# Tuning an antibody Fv against a LexA repressor DNA-binding domain-containing protein

Target sequence: MNALDVTLEKITSYFRIHGIYPTVEWLVRNMALKRKTIIDRLKQLKQAGSITLANKFEIIGVASKKPWLCMPIVGVAA

Starting Fv: VH: QVQLKESGPGLVAPSQSLSITCTVSGFSLTSALVNWVRQPPEKGLEWLGMIIVNGRTYYNSALKSRLSITKDNSKSQVFLKMNSLQTDDTARYYCAMRKVRSSKIYWGQGTLVTVSA VL: NIMMTQSPSSLAVSAGEKVTMSCKSSQSLLYSFLNKNFLAWYQQKPGQSPKLLIYWASTRASGVPDRFTGSGSGTDFTLTINSVQTEDLAVYYCHQTIRGPTFGGGTKLEIK

In silico complex, binder last:
């Protein structure tokens, strides 16, 4: 998986587990990357139509070719 | 202390609609994922649907055309509506809640709904 | 929808005996990115609401005694109770959440 694919899967898997989207700060900590790197990837994912961003790079949506990727996981949490 | 309590009509005639309220205390619905699950008498569990933090809903595909889940965060209430009831919709209806980023699941006691002529 | 098949449908054992029960899914429950099986086990005692026992196939929920052990991966899963206690009288359900959630039909455990 390339860097953008890994970042998108981190966002998607977080949503599937928690029912909310991760923050930039969580991605920075979880992926051990500089904030600028995360923001650059989020911009590229938005440009590709893979995610929706609000102001200050808040993730508010994930688009998927397969509908089940947007369904949150129920009954289990980490 | 988190508690969930379902309140429903008890007895409903066939073809009528069901409305059940889940009242959540001890936790804010703005950080909750709430599921509806039913259990026919002496039978297994069936997931009906859920509502997540931002109000988005997901439904059991077999029942989707008959279900509506909504919530009122200020009243700490989640609502289940099911249309066109038949006798095989007789079940105990539960709400079950998980906090965001938590592994703990809270269940209500369930409310029995009987669909009978 | 993913079908969940539990066996046996019921069994009876004496206190202190070891019990195993099976849950099989019609599709893999492994979420490969996280290397986690999205399979849970619930206990429902008579007249009570379900209680979560095990999640991610093998992780015990908080407060669950260590006599309860979950195992398996992919499509085949097992719940084991190493030394059954009288309070373990219940129906046990497996439950998948990799897709639209579904439950197995349950295994009823009785204590002789």

The site combines a helical stretch, target Glu9 to His18, the loop after it, and a largely nonpolar segment from Trp68 to Ala78. Numbering is sequential along each chain, and antibody residues are labelled heavy-chain or light-chain. All structures and binding effects here are computed, not measured in a lab. Each mutant is compared with the baseline, the best design so far.

## 1. Heavy-chain 103 and 105, light-chain 98

Changing heavy-chain serine 103 to threonine, heavy-chain isoleucine 105 to valine and light-chain isoleucine 98 to tyrosine is predicted to be harmless, with no real gain. The heavy-chain pair moves to target Ala78 and Val76. Light-chain 98 still hydrogen-bonds to target Arg16 through its backbone, which needs no particular side chain. The starting design remains the baseline.

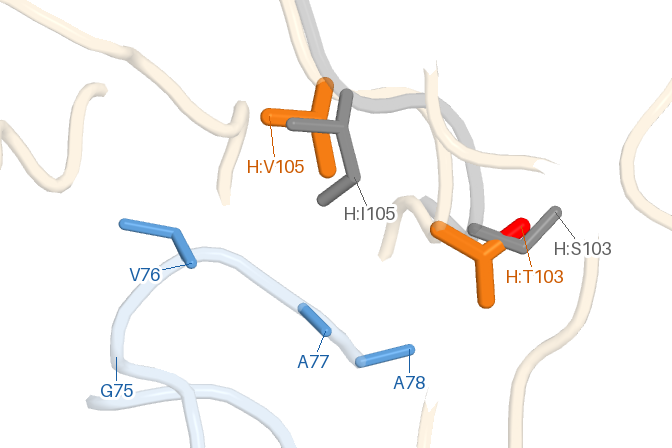
Heavy-chain serine 103 to threonine and isoleucine 105 to valine near target Gly75 to Ala78, with old side chains gray, new ones orange and target residues blue. In every panel, a dashed line is a polar contact in that particular model; some don't hold up in repeat predictions, and the text doesn't count them.

## 2. Heavy-chain 52, light-chain 31 and 97

Heavy-chain isoleucine 52 to valine, light-chain tyrosine 31 to tryptophan and light-chain threonine 97 to alanine are together expected to hurt. The shorter valine loses target Pro72, and alanine loses Ile73 and Val74. Tryptophan rests on target Arg16, giving up tyrosine's hydrogen bond to Glu9. New backbone hydrogen bonds apparently cannot compensate.

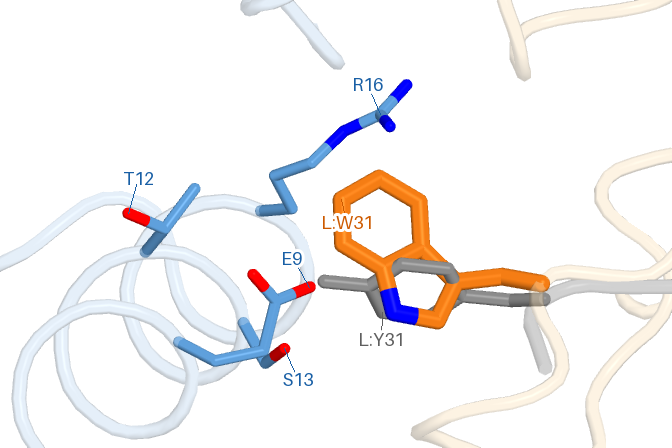
Light-chain tyrosine 31 to tryptophan, with target Glu9, Ser13 and Arg16.

## 3. Heavy-chain 50 and 52

With heavy-chain methionine 50 to leucine and isoleucine 52 to phenylalanine, the modelled interaction gets weaker. Both original CDR-H2 side chains lie against target Pro72, and neither replacement does, although phenylalanine reaches Phe15 and Gly19. Shape seems to matter as well as hydrophobicity.

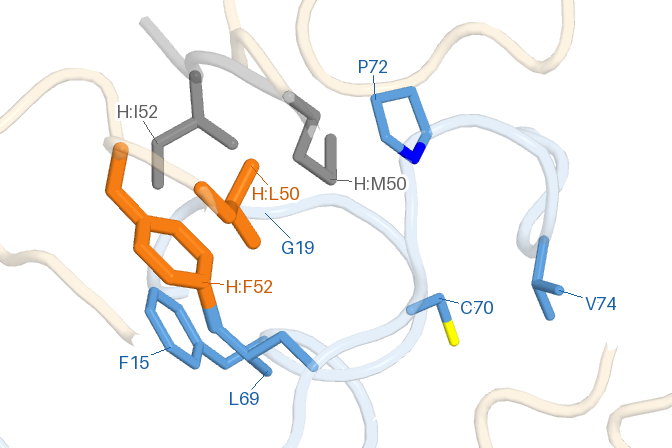
Heavy-chain methionine 50 to leucine and isoleucine 52 to phenylalanine, around target Phe15 and Pro72.

## 4. Light-chain 31 and 38

Light-chain tyrosine 31 to leucine plus phenylalanine 38 to leucine is predicted to destabilize the complex severely. Leucine cannot hydrogen-bond to target Glu9, and position 38 leaves target Ile73 and only grazes Ile17. Either CDR-L1 ring could account for the loss.

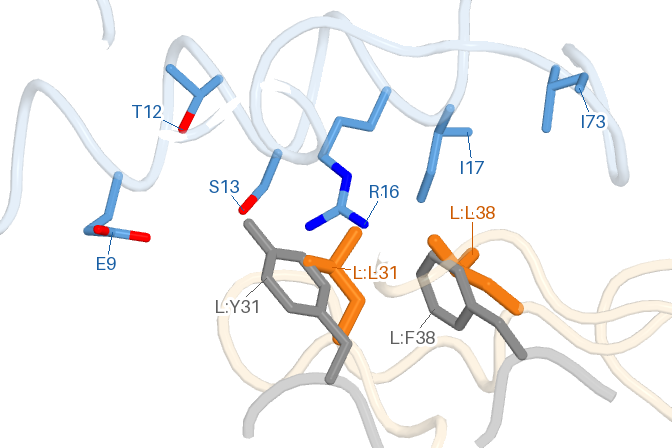
Light-chain tyrosine 31 and phenylalanine 38 to leucine, near target Glu9, Ile17 and Ile73.

## 5. Heavy-chain 98 and 103, light-chain 99

Heavy-chain arginine 98 to glycine, heavy-chain serine 103 to phenylalanine and light-chain arginine 99 to serine are predicted to be very harmful, leaving no reliable binding geometry. In the baseline, heavy-chain Arg98 hydrogen-bonds to the backbone of target Ile17 and Ile73, bridging both halves of the site. Glycine has no side chain to do that, though the other mutations may contribute.

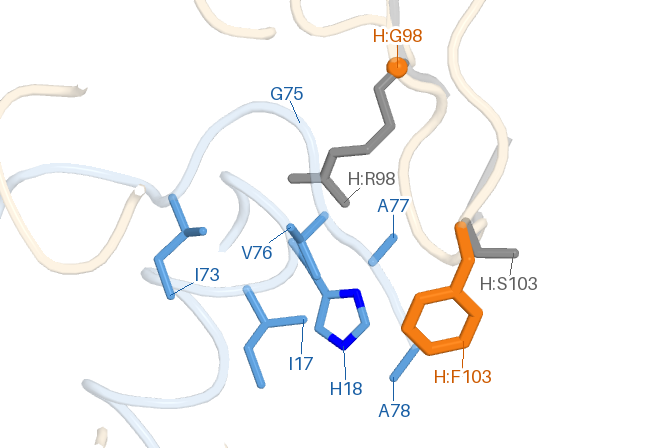
Heavy-chain arginine 98 to glycine and serine 103 to phenylalanine, overlaid on the baseline pose near target Ile17, Ile73 and Ala77.

## 6. Light-chain 99 and 101

Light-chain arginine 99 to glycine with proline 101 to leucine makes the modelled interaction much weaker. Arginine's packing against target Trp68 mostly disappears, while leucine improves contact with target Val74. Adding glycine and removing proline may also loosen CDR-L3.

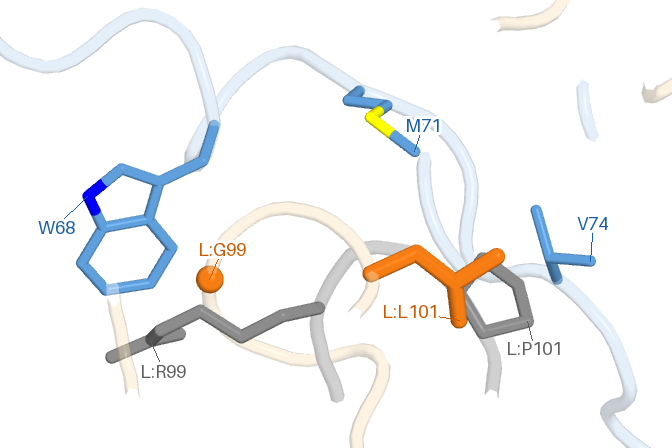
Light-chain arginine 99 to glycine and proline 101 to leucine, beside target Trp68, Met71 and Val74.

## 7. Heavy-chain 56, light-chain 31

Heavy-chain arginine 56 to histidine and light-chain tyrosine 31 to lysine are expected to hurt badly, and the Fv cannot be placed with confidence. The arginine only brushes target Cys70 in the baseline, so tyrosine is the likelier loss. Lysine could in principle pair with target Glu9, but offers no ring to lay against Ser13.

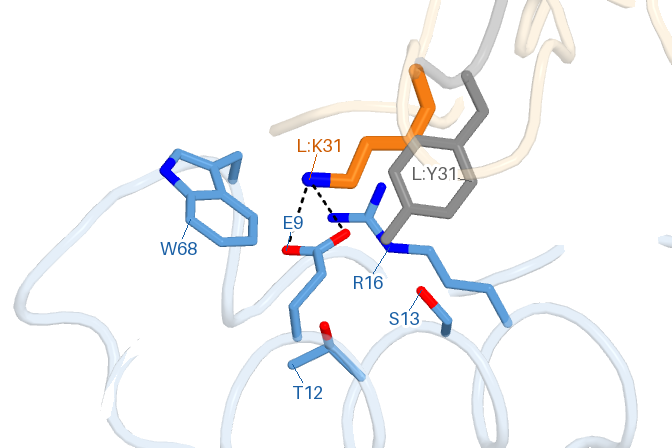
Light-chain tyrosine 31 to lysine, with target Glu9, Ser13 and Arg16.

## 8. Light-chain 33 and 98

Light-chain phenylalanine 33 to tryptophan and isoleucine 98 to leucine are predicted to destabilize the complex. Leucine keeps the backbone bond to target Arg16, while the larger ring trades target Ser13 for Met1 and Val6. The pose shifts, pulling heavy-chain Ile52 off target Pro72 and heavy-chain Tyr58 off Met71. Extra reach at one edge may cost fit elsewhere.

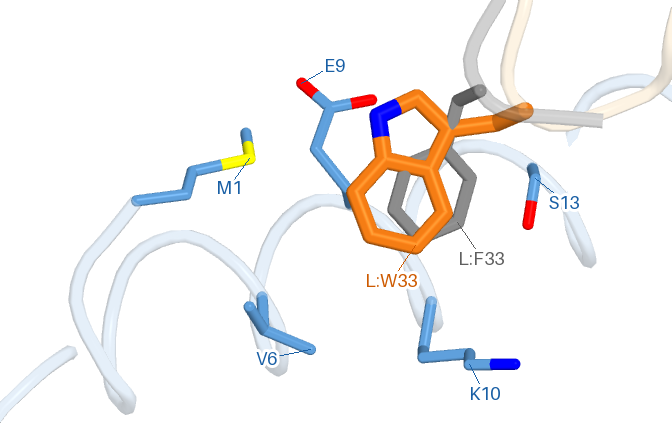
Light-chain phenylalanine 33 to tryptophan, near target Met1, Val6, Glu9, Lys10 and Ser13.

## 9. Heavy-chain 35, 52 and 98

The modelled interaction weakens with heavy-chain asparagine 35 to aspartate, isoleucine 52 to leucine and arginine 98 to leucine. The first two keep their partners, though aspartate puts a charge against nonpolar target Val74. Leucine at 98 cannot replace arginine's hydrogen bonds and only skims the target, a plausible cause.

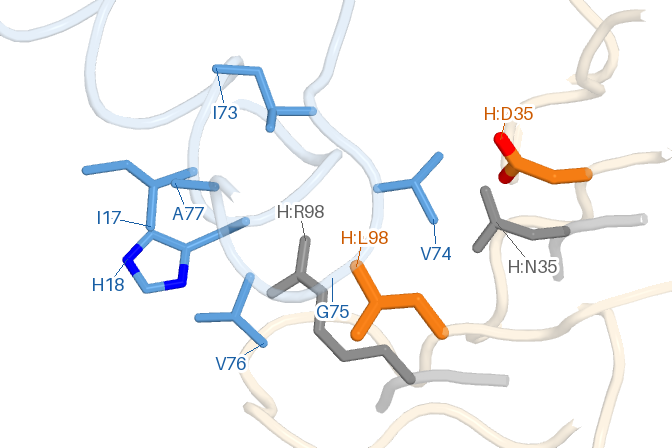
Heavy-chain asparagine 35 to aspartate and arginine 98 to leucine, near target Ile17, Ile73 and Val74.

## 10. Heavy-chain 52 and 53, light-chain 101

Heavy-chain isoleucine 52 to leucine, heavy-chain valine 53 to leucine and light-chain proline 101 to arginine are predicted to be harmful. Both leucines retain the old contacts, and arginine adds a hydrogen bond to target Pro72's backbone. Light-chain Thr97 loses target Val74, but the contacts do not clearly explain the decline.

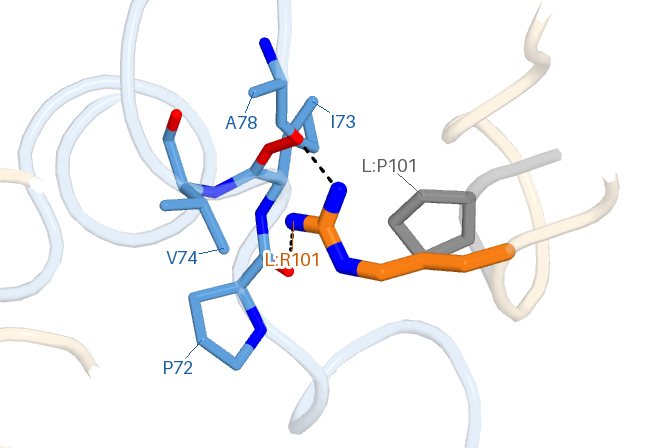
Light-chain proline 101 to arginine, beside target Pro72, Ile73 and Val74.

## 11. Heavy-chain 33, light-chain 31 and 98

Combining heavy-chain leucine 33 to proline, light-chain tyrosine 31 to asparagine and light-chain isoleucine 98 to leucine is expected to hurt greatly. No dependable pose emerges. Proline may distort CDR-H1 where it meets target Gly19, and asparagine may be too short to reach target Glu9.

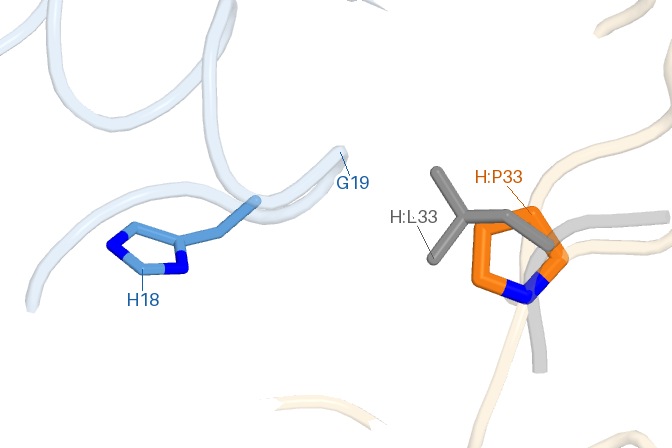
Heavy-chain leucine 33 to proline, superimposed on the baseline pose beside target His18 and Gly19.

## 12. Heavy-chain 103, light-chain 38 and 101

Heavy-chain serine 103 to glutamine, light-chain phenylalanine 38 to asparagine and light-chain proline 101 to lysine are predicted to destabilize the complex sharply, leaving its arrangement uncertain. These positions face target Ala77, Ile73 and Val74 in the baseline, a nonpolar surface that probably suits amides and charges poorly.

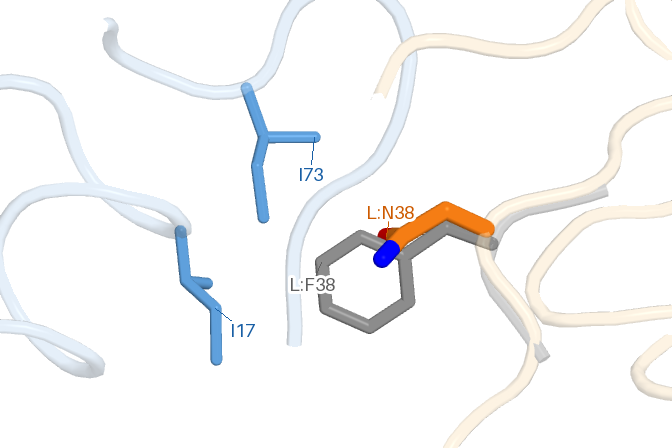
Light-chain phenylalanine 38 to asparagine, placed on the baseline pose near target Ile17 and Ile73.

## 13. Heavy-chain 53 and 58, light-chain 56

With heavy-chain valine 53 to phenylalanine, heavy-chain tyrosine 58 to phenylalanine and light-chain tryptophan 56 to tyrosine, the modelled interaction gets stronger. The ring at 53 covers target Gly19, Ile20 and Tyr21, where valine touches only Ile20. Position 58 loses its hydrogen bond to target Cys70's backbone but still packs along Cys70 to Pro72. Light-chain Tyr56 exchanges target Ala77 for Ile17 and keeps Val76.

Broader packing may explain the gain, though no mutation is tested alone. All three enter the baseline.

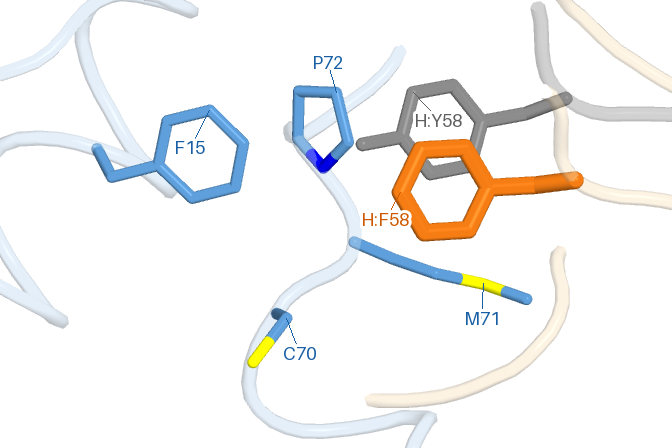
Heavy-chain tyrosine 58 to phenylalanine, with target Phe15, Cys70, Met71 and Pro72.

## 14. Heavy-chain 98, light-chain 97

Heavy-chain arginine 98 to proline plus light-chain threonine 97 to serine is predicted to be very harmful, with no trustworthy pose. Proline cannot donate arginine's bridging hydrogen bonds, and serine lacks a methyl group that probably helps threonine contact target Ile73 and Val74.

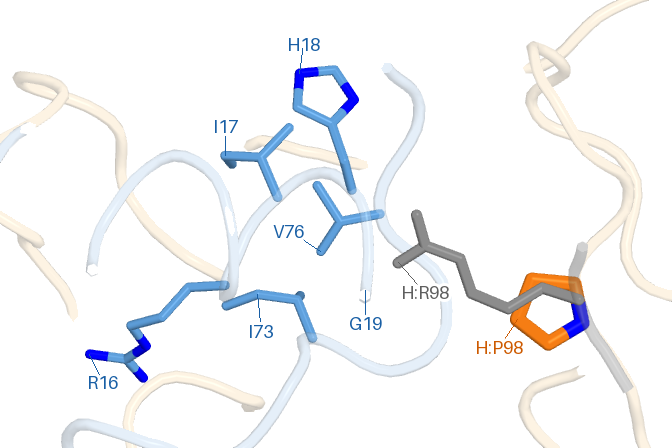
Heavy-chain arginine 98 to proline, overlaid on the baseline pose near target Ile17, His18 and Ile73.

## 15. Heavy-chain 98, 101 and 103

Heavy-chain arginine 98 to valine, arginine 101 to methionine and serine 103 to aspartate are expected to hurt severely. Placement is again unreliable. CDR-H3 loses its bridge and the arginine lying against target Ile20, and gains an acid where serine meets target Ala77. Any of these could contribute.

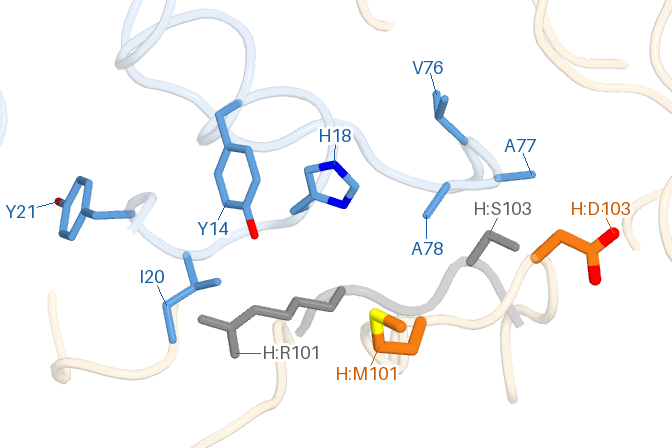
Heavy-chain arginine 101 to methionine and serine 103 to aspartate, set on the baseline pose near target His18, Ile20 and Ala77.

## 16. Light-chain 55 and 100

Light-chain tyrosine 55 to alanine with glycine 100 to aspartate is predicted to stabilize the complex. The framework alanine keeps target Val76 but loses Ala77, and aspartate only brushes target Trp68 and Met71. Neither contact explains the gain. It may be indirect, since heavy-chain Arg98 adds a hydrogen bond to target His18's backbone. Both mutations are kept.

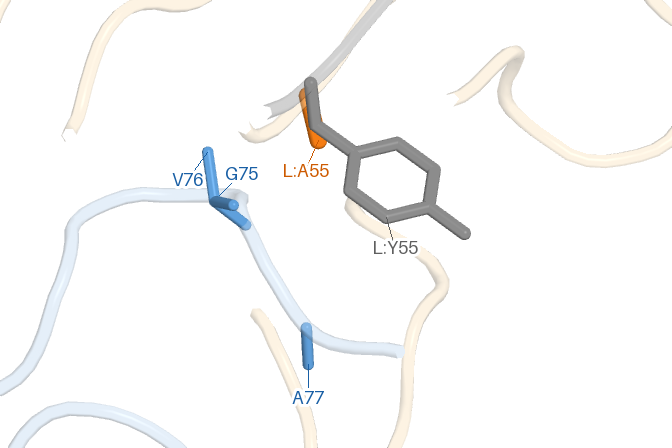
Light-chain tyrosine 55 to alanine, beside target Gly75, Val76 and Ala77.

## What this target wants

Mutant 16 is the best overall, with a confidently modelled interface and better predicted binding than the start. It carries heavy-chain Phe53 and Phe58 and light-chain Ala55, Tyr56 and Asp100.

Final Fv: VH: QVQLKESGPGLVAPSQSLSITCTVSGFSLTSALVNWVRQPPEKGLEWLGMIIFNGRTFYNSALKSRLSITKDNSKSQVFLKMNSLQTDDTARYYCAMRKVRSSKIYWGQGTLVTVSA VL: NIMMTQSPSSLAVSAGEKVTMSCKSSQSLLYSFLNKNFLAWYQQKPGQSPKLLIAYASTRASGVPDRFTGSGSGTDFTLTINSVQTEDLAVYYCHQTIRDPTFGGGTKLEIK

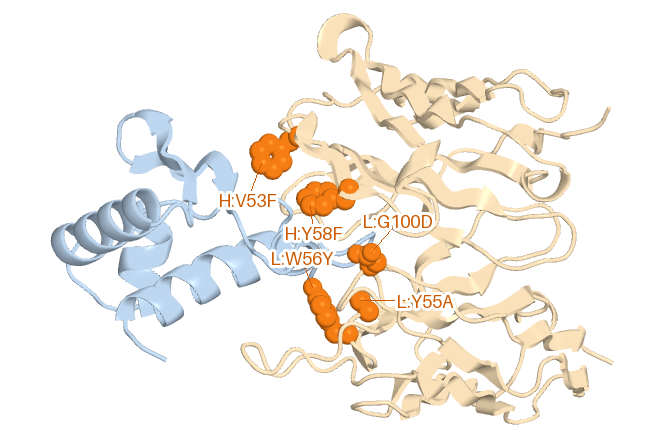
The final complex, target pale blue and Fv pale orange, with side chains that differ from the start as orange spheres.

Every mutant changes several positions, so individual preferences are inferences. The predictions favor heavy-chain Arg98 bonding to the target backbone at Ile17, His18 and Ile73, and light-chain Tyr31 bonding to Glu9. Every mutant replacing either is predicted to bind worse.

Around those anchors, they favor well-fitted nonpolar packing: heavy-chain Met50, Ile52 and Phe58 on target Pro72, heavy-chain Phe53 across Gly19 to Tyr21, and light-chain Phe38, Tyr56 and Thr97 around Ile73. They also favor keeping light-chain Arg99 against target Trp68, light-chain Pro101, and a small residue at heavy-chain 103. Changes to avoid in these models include new prolines in the contacting loops, a bulkier ring at light-chain 33, and new charges pressed against target Ile73 and Val74.